Scientist: This site on the phage tail assembly protein from Ralstonia pickettii mixes greasy helical surface with acidic and basic side chains. How does an antibody cover the nonpolar parts without stranding a charge? Both proteins are numbered sequentially along each chain.

Target: MAKILNLDKLSSNDERELNIGGNAYPVKPMSVEDFIETTLTAERLEGEKSIAKQIQATVKLIKRSVPTIDEQTLLQLSLEQLRAVTAFVRGEDPADIVEEREAGSGN

Starting antibody Fv: VH: EVQLVESGGGLVQPGGSLRLSCAASGFTEGIIEYSWVRQAPGKGLEWVATIRELLYLPYYLDSVKGRFTISRDSSKNTLYLQMNSLRAEDTAVYYCAPGGGYSGNYWGQGTLVTVSS VL: DIQMTQSPSSLSASVGDRVTITCKASQNIYNNLAWYQQKPGKAPKTLIYLASSLQTGVPSRFSGSGSGTDFTLTISSLQPEDFATYFCLQDLKTPWTFGQGTKVEIK

Modelled complex:
């Protein structure tokens, strides 16, 4: 008898989005590939002291999680905003800046 | 200047949990990483964990991986260390420090964690 | 892991003496080396970063030199307040590792 594992029932219910300048950008759940790239980035940067190189790596990692956003949009953020976006896409909720959409809003 | 204050230490049983906090005040622009460093009584210094401010990427000592979680709340300018599955060898004074050689002027005063039955 | 070996483990010296403390890395760390001072019951204090750069507020009698694997902290004229334990740290590659410390006693 065959046993079946239905991976579709294990799908994440992670529905996050970024709001920047009135635009909404969905956040993609992290795949295995995304965890690998994050780990490799951490290893490459262990001794890196350059803020510019850390920003470049940050932008690349964000775009893996938020594929609809363009690089220029991220580069126009303040450093505080970039930190908050990075934390948010990693699953941390910065309590002071996270808004939750209410069902049925819009009236 | 940067000022750092640790809190949350105490006495805990083996297998227990504690959450350390480090509140930072003053000018923190240019700090690219935050670290926890510990010192067992009468012993030297041991690096425990670092988080890179812009990358939000944590780095850990091997012996604490899977048990400790470093995080930062930028809105409160506070660094955290969640310590789970504590062991006797985790007994130490825990310091927080801004990482990076050129921004690490001030360490906090430390908070004592004692893991004992 | 990168091992850091300090010499000596302790020393006694008179006020006004020139004191040198060495730190050897098990592999090339370029200039990713810092020196710290710790007085009994107190938190460590940064003296030198990037091998040779003097931290703000640290007296000029402290200096650091070296690159690669061999590094030196020098106190050109020991003062009574320099009674402390001194540590080197490599921060090139995790785990970031300290030397075992050098205790300096004033006679």
């Amino acid at each position: 008898m065959a046993k079946i594992l239905n991976l579709d029932k294990l799908s994440s219910n992670d529905e996050r989005e970024l709001n920047i300048g009135g635009n909404a950008y969905p956040v993609k759940p992290m795949s295995v590939e995304d965890f690998i790239e994050t780990t490799l980035t951490a290893e490459r940067l262990e001794g890196e002291k350059s803020i510019a190189k850390q920003i470049q790596a940050t932008v690349k990692l964000i775009k893996r999680s938020v594929p609809t956003i363009d690089e220029q949009t991220l580069l126009q953020l303040s450093l505080e905003q970039l930190r908050a976006v990075t934390a948010f896409v990693r699953g941390e909720d910065p309590a002071d800046i996270v808004e939750e959409r209410e069902a049925g809003s819009g009236n | 200047e940067v000022q750092l204050v640790e809190s949350g230490g105490g006495l805990v049983q083996p297998g227990g949990s504690l959450r350390l906090s480090c509140a930072a005040s003053g000018f923190t622009e240019g700090i690219i990483e935050y670290s926890w460093v510990r010192q067992a009584p009468g012993k030297g210094l041991e690096w425990v964990a670092t988080i890179r401010e812009l990358l939000y990427l944590p780095y850990y000592l091997d012996s604490v991986k899977g048990r400790f979680t470093i995080s930062r709340d930028s809105s409160k300018n506070t660094l955290y260390l969640q310590m789970n599955s504590l062991r006797a060898e985790d007994t130490a004074v825990y310091y927080c420090a801004p990482g990076g050689g050129y921004s690490g002027n001030y360490w906090g005063q430390g908070t004592l964690v004692t893991v004992s039955s | 892991d990168i091992q850091m070996t300090q010499s000596p483990s302790s020393l006694s010296a008179s006020v006004g003496d020139r004191v040198t403390i060495t730190c050897k890395a098990s592999q090339n760390i370029y200039n990713n080396l810092a020196w710290y001072q710790q007085k009994p019951g107190k938190a460590p204090k940064t003296l030198i970063y990037l091998a040779s750069s003097l931290q703000t507020g640290v007296p000029s009698r402290f200096s650091g030199s070296g690159s690669g694997t061999d590094f030196t902290l020098t106190i050109s004229s020991l003062q009574p307040e320099d009674f402390a334990t001194y540590f080197c740290l490599q921060d090139l590659k995790t785990p970031w590792t300290f030397g075992q410390g050098t205790k300096v006693e004033i006679k």

Colleague: Each mutant is compared with the reference, the best design so far. All structures and binding outcomes here are computed, and none is measured.

Scientist: What is the net effect of heavy-chain Y56→F and L57→I?

Colleague: No net effect on predicted binding, so the reference stays. In CDR-H2, the ring at 56 trades target E92 for R83 and T86 while keeping A87, and I57 still rests on target A42. Heavy-chain L54 and L55 lose contacts, possibly offsetting any gain.

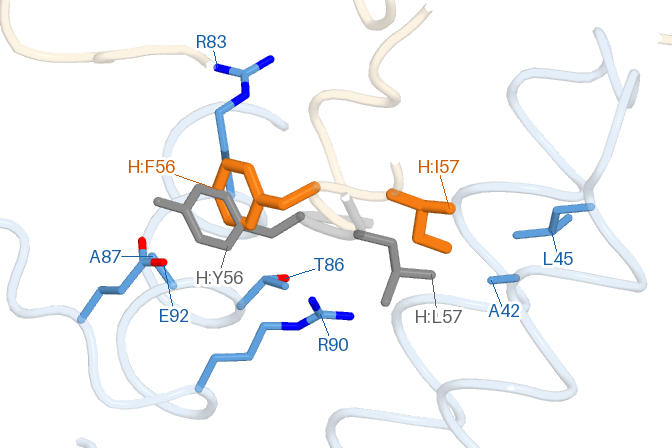
Heavy-chain Y56→F and L57→I near target A42, R83, T86, A87 and E92, with old side chains gray, new ones orange and target residues blue. In every panel, a dashed line is a polar contact in that particular model; only those that persist from model to model count as bonds in the text.

Scientist: Which direction does binding move with heavy-chain I32→F and R52→N plus light-chain L92→M?

Colleague: Downward, by prediction, with no reliable docking. In the reference, I32 touches target I51, L92 grazes E46 and G47, and R52 hydrogen-bonds to the target backbone at L45, E46 and E48. Asparagine may be too short for those bonds, but no mutation is isolated.

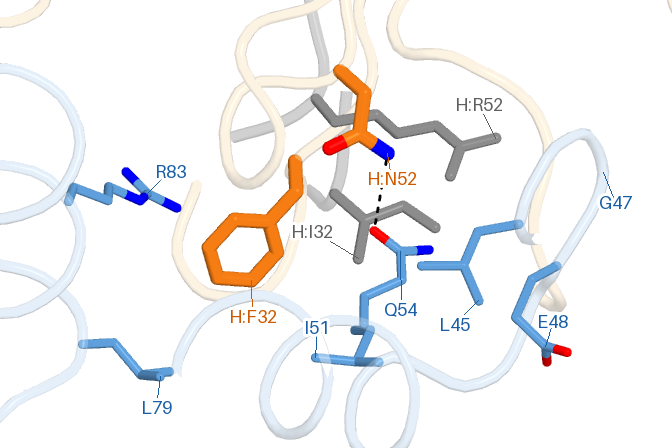
Heavy-chain R52→N and I32→F near target L45, E48, I51 and Q54.

Scientist: Do heavy-chain I32→F and L57→V strengthen or weaken the complex?

Colleague: They strengthen the modelled complex, and this mutant becomes the reference. In CDR-H1, F32 keeps target I51 and adds L79 and R83, while V57 retains A42. Light-chain N32 also gains a hydrogen bond to target K49. The ring's broader coverage is a plausible cause, though the mutations share the credit.

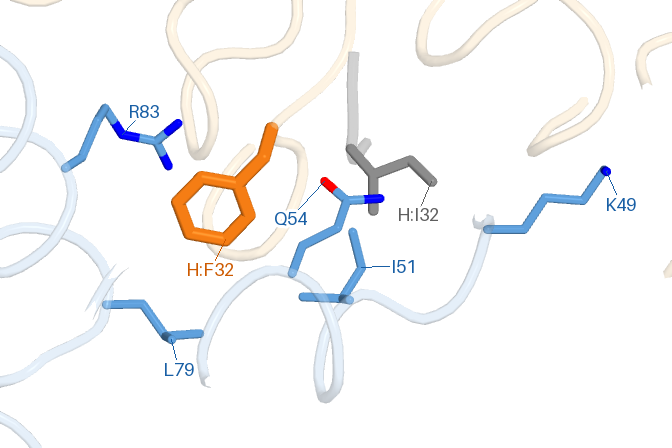
Heavy-chain I32→F beside target I51, L79 and R83.

Scientist: What do heavy-chain I31→S and Y59→F plus light-chain D91→Q do to the interaction?

Colleague: They loosen it greatly in the prediction, leaving no trustworthy pose. Glutamine cannot reproduce D91's salt bridge to target K49, and phenylalanine lacks the hydroxyl for Y59's bond to the target A42 backbone. I31 binds target R83 through its backbone, so serine's effect is less clear.

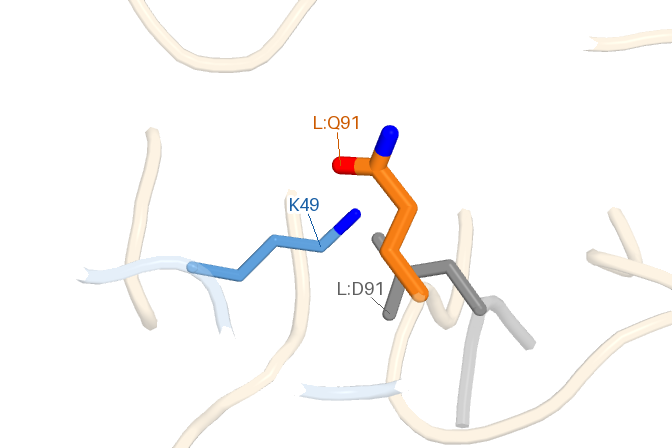
Light-chain D91→Q beside target K49.

Scientist: How do you rate heavy-chain R52→N and Y102→H?

Colleague: Harmful to predicted binding, most likely. N52 hydrogen-bonds to target Q54 but gives up arginine's grip on the backbone around E46, apparently a poor trade here. Position 102, in CDR-H3, makes no lasting contact either way.

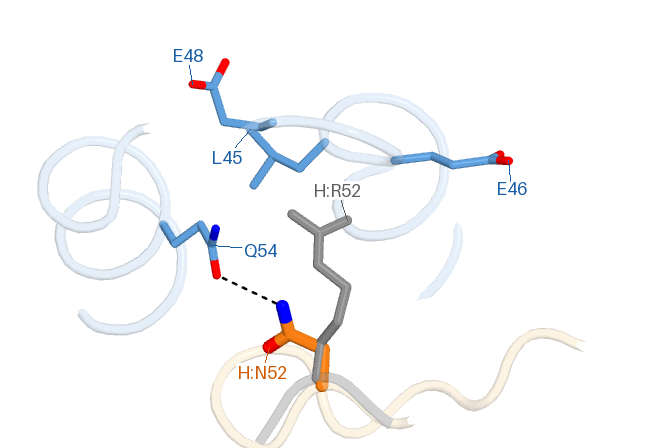
Heavy-chain R52→N near target L45, E46, E48 and Q54.

Scientist: What do you predict for heavy-chain E29→D and R52→Y?

Colleague: Complex formation is predicted to be strongly disfavoured, and the placement is uncertain. The shorter aspartate may miss target L79, which E29 touches, and a rigid tyrosine probably cannot mimic arginine's several backbone bonds.

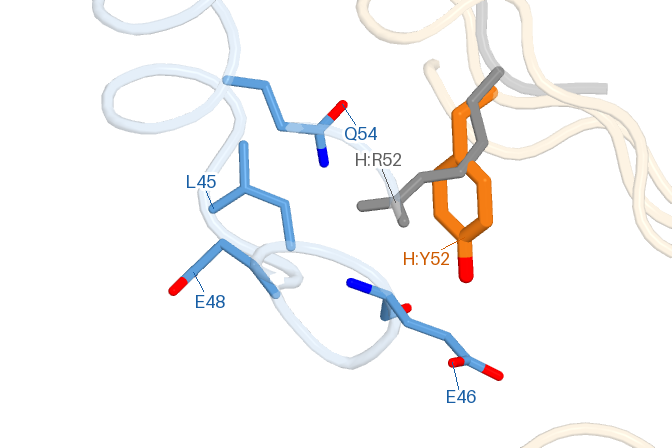
Heavy-chain R52→Y overlaid on the reference pose, near target L45, E46, E48 and Q54.

Scientist: What is the net effect of heavy-chain R52→N, E53→V and S103→P?

Colleague: A net gain in predicted binding, making this the reference. N52 again swaps the backbone bonds for target Q54, V53 lies against target R83 without glutamate's salt bridge, and position 103 still has no steady contact. The pose shifts: heavy-chain F32 leaves target L79 and R83 for K49 and Q54, and heavy-chain E33 forms a salt bridge with K49. Since R52→N accompanies losses in earlier mutants, its value seems to depend on its partners.

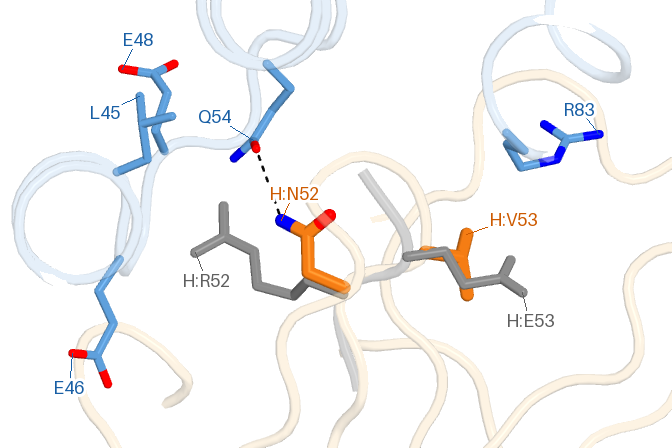
Heavy-chain R52→N and E53→V near target E46, Q54 and R83.

Scientist: Which way does binding move with heavy-chain V53→A, L54→P and L55→G?

Colleague: Sharply downward in the model, with no settled pose. V53 covers target R83, L54 covers I51, and L55 sits against L45, A57 and T58. Shrinking them probably strips away nonpolar contact, while proline and glycine may also reshape the loop.

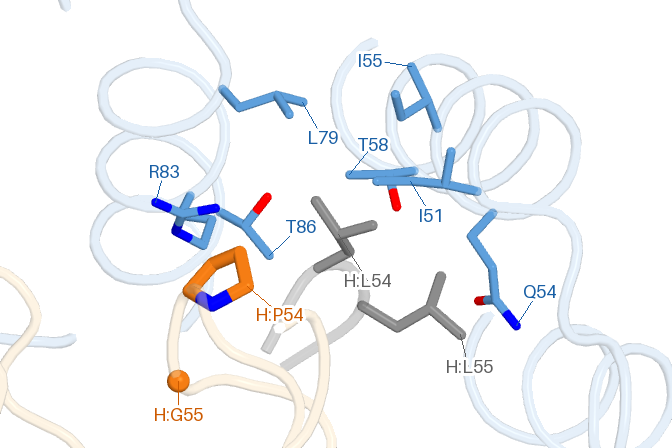
Heavy-chain L54→P and L55→G overlaid on the reference pose, near target I51, T58 and T86.

Scientist: Do heavy-chain Y56→R and light-chain L92→T strengthen or weaken the complex?

Colleague: They weaken it greatly by prediction, and docking is unreliable. Y56 lies against target A87 and R90 and hydrogen-bonds to E92, so arginine could meet repulsion from R90. Branched threonine might disturb L92's backbone bond to target G47.

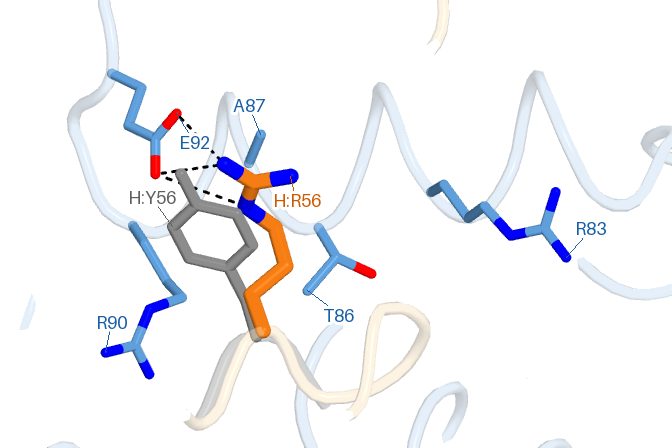
Heavy-chain Y56→R near target A87, R90 and E92.

Scientist: What do heavy-chain E29→F and V53→E do to the interaction?

Colleague: They loosen the modelled interaction severely, with no dependable pose. E29 touches target L79 and V53 touches R83. Glutamate at 53 forms a salt bridge in the starting pose but may not suit the shifted one, or the ring at 29 may be too bulky.

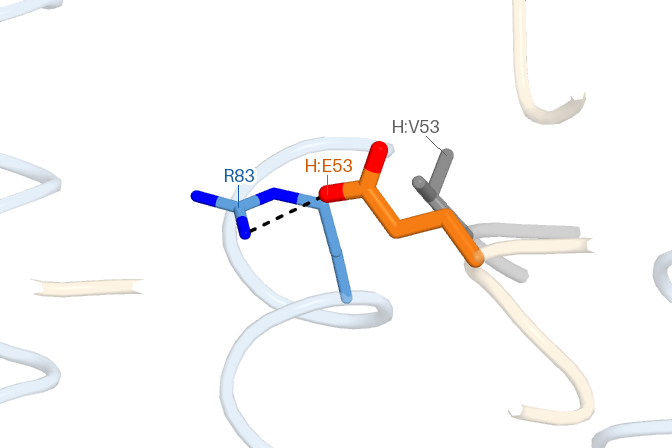
Heavy-chain V53→E beside target R83.

Scientist: How do you rate heavy-chain F32→I, L55→F and Y56→F?

Colleague: Very harmful to predicted binding, most likely, and no clear pose emerges. Isoleucine offers less surface to target K49, I51 and Q54, a ring at 55 may crowd L45 and T58, and F56 cannot hydrogen-bond to E92.

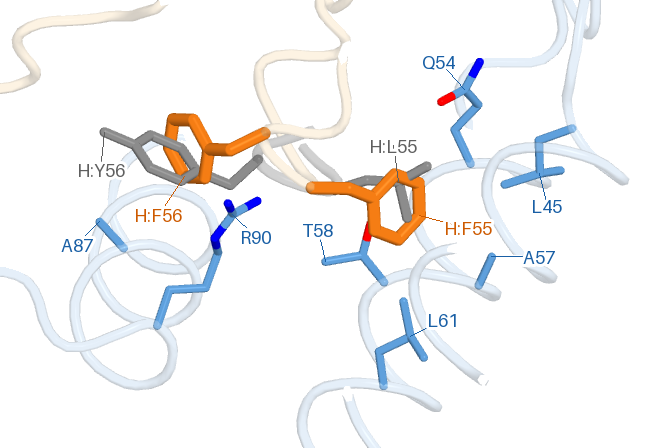
Heavy-chain L55→F and Y56→F near target L45, T58, A87 and R90.

Scientist: What do you predict for heavy-chain L55→E and light-chain D91→P?

Colleague: Complex formation is predicted to be heavily disfavoured, without a credible pose. Glutamate would bring charge to the largely nonpolar patch at target L45 and A57, and proline removes the acid that pairs with target K49. Either could be costly.

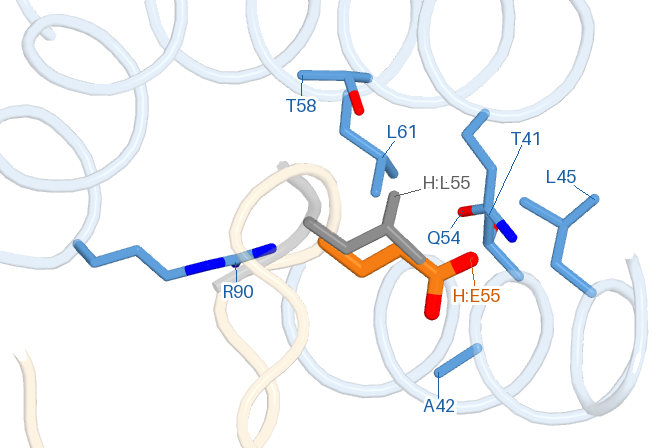
Heavy-chain L55→E overlaid on the reference pose, near target L45, T58 and L61.

Scientist: What is the net effect of heavy-chain F32→Y and V57→T plus light-chain N32→I?

Colleague: A large net loss in predicted binding, with the pose unresolved. Hydroxyls arrive where F32 meets target I51 and V57 meets A42, and burying them may be costly. Light-chain N32 only brushes target G47 and K49, so its part is unclear.

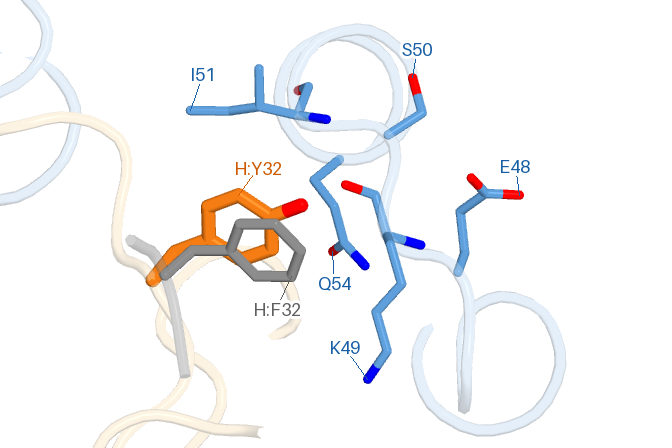
Heavy-chain F32→Y overlaid on the reference pose, near target K49, I51 and Q54.

Scientist: Which direction does binding move with heavy-chain N52→Y and V53→Q?

Colleague: Far downward, by prediction, and the antibody finds no firm placement. Tyrosine may be too large to keep N52's bond to target Q54, echoing the earlier Y52 mutant. Glutamine also replaces valine's compact contact with target R83.

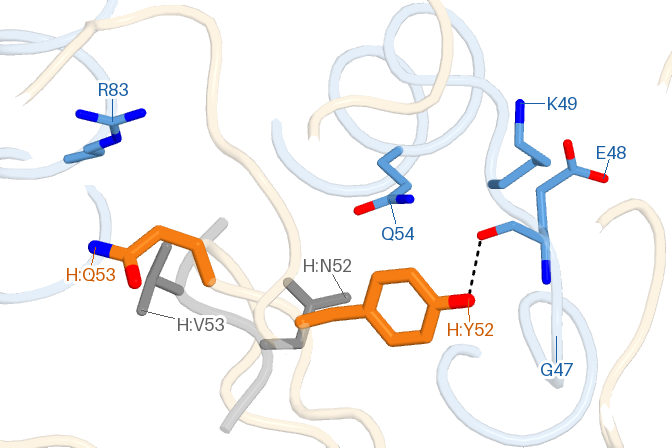
Heavy-chain N52→Y and V53→Q near target Q54 and R83.

Scientist: Do heavy-chain F32→R and L54→Y strengthen or weaken the complex?

Colleague: They weaken the predicted complex greatly, leaving its geometry in doubt. Both original residues cover target I51. Arginine would put positive charge near target K49, and tyrosine may overfill leucine's space.

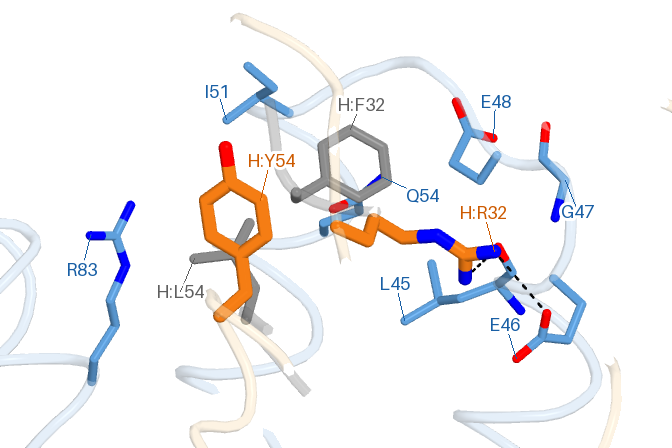
Heavy-chain L54→Y and F32→R near target I51, Q54 and R83.

Scientist: What do light-chain Y30→N and L92→M do to the interaction?

Colleague: They tighten the predicted interaction, and this mutant becomes the reference. Position 30, in CDR-L1, has no steady contact before or after, and M92 in CDR-L3 keeps the backbone bond to target G47. Heavy-chain Y56 even loses its hydrogen bond to target E92, so the contacts don't explain the gain.

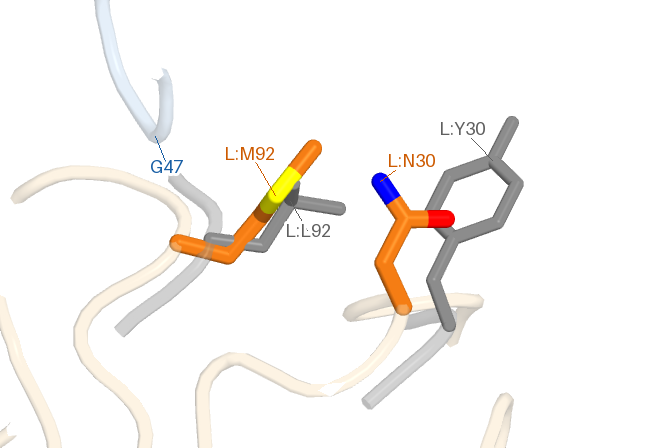
Light-chain L92→M and Y30→N, with target G47.

Scientist: How do you rate heavy-chain F32→S, L55→F and V57→M?

Colleague: Very harmful to modelled binding, most likely. S32 hydrogen-bonds to target Q54 but gives up the ring's packing on K49 and I51. F55 gains target T41, Q54 and L61 while leaving A42 and T58, and M57 keeps A42. The new contacts apparently cannot repay the lost ones.

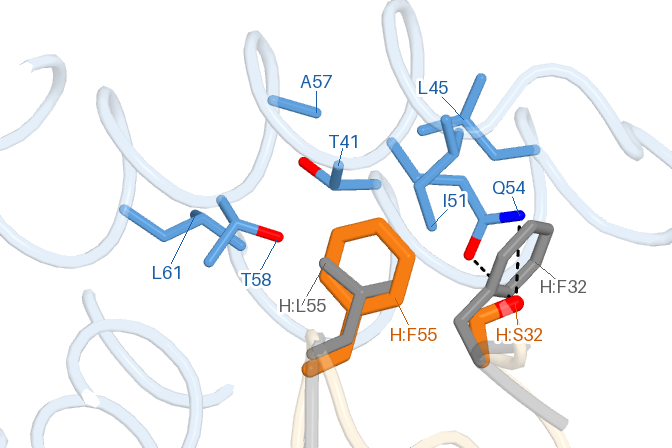
Heavy-chain L55→F and F32→S near target L45, I51, Q54 and L61.

Scientist: Which design comes out best?

Colleague: The current reference, predicted to bind far better than the start, with a confidently modelled interface. It carries heavy-chain I32→F, R52→N, E53→V, L57→V and S103→P, plus light-chain Y30→N and L92→M.

Final design: VH: EVQLVESGGGLVQPGGSLRLSCAASGFTEGIFEYSWVRQAPGKGLEWVATINVLLYVPYYLDSVKGRFTISRDSSKNTLYLQMNSLRAEDTAVYYCAPGGGYPGNYWGQGTLVTVSS VL: DIQMTQSPSSLSASVGDRVTITCKASQNINNNLAWYQQKPGKAPKTLIYLASSLQTGVPSRFSGSGSGTDFTLTISSLQPEDFATYFCLQDMKTPWTFGQGTKVEIK

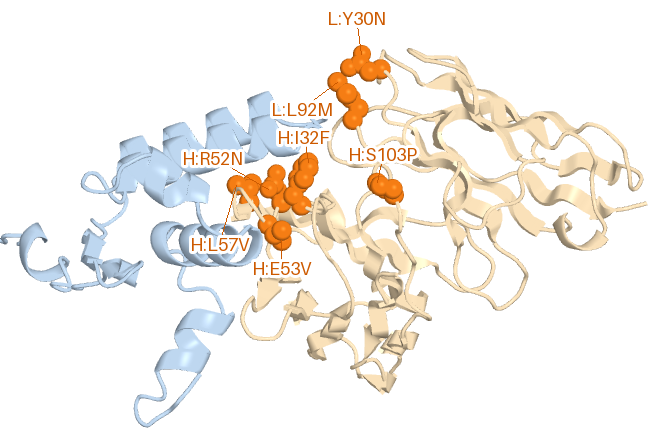
The final complex, with the target pale blue, the antibody pale orange and side chains that differ from the start as orange spheres.

Scientist: What does this target want from a binder?

Colleague: The predictions favour a nonpolar heavy-chain core: F32 and L54 on target I51, L55 on L45, A57 and T58, V53 on R83, V57 on A42, and an aromatic residue at 56 on A87 and R90. Around it, they favour heavy-chain N52, in company with V53, bonding to target Q54, acidic heavy-chain E33 and light-chain D91 pairing with K49, and light-chain M92 and T94 bonding to G47 and E46.

They disfavour mutants that add charge or hydroxyls to the core, shrink its side chains, put rings at heavy-chain 52, 54 or 55, or remove the acid at light-chain 91. Because the mutations come in groups, these preferences remain inferences.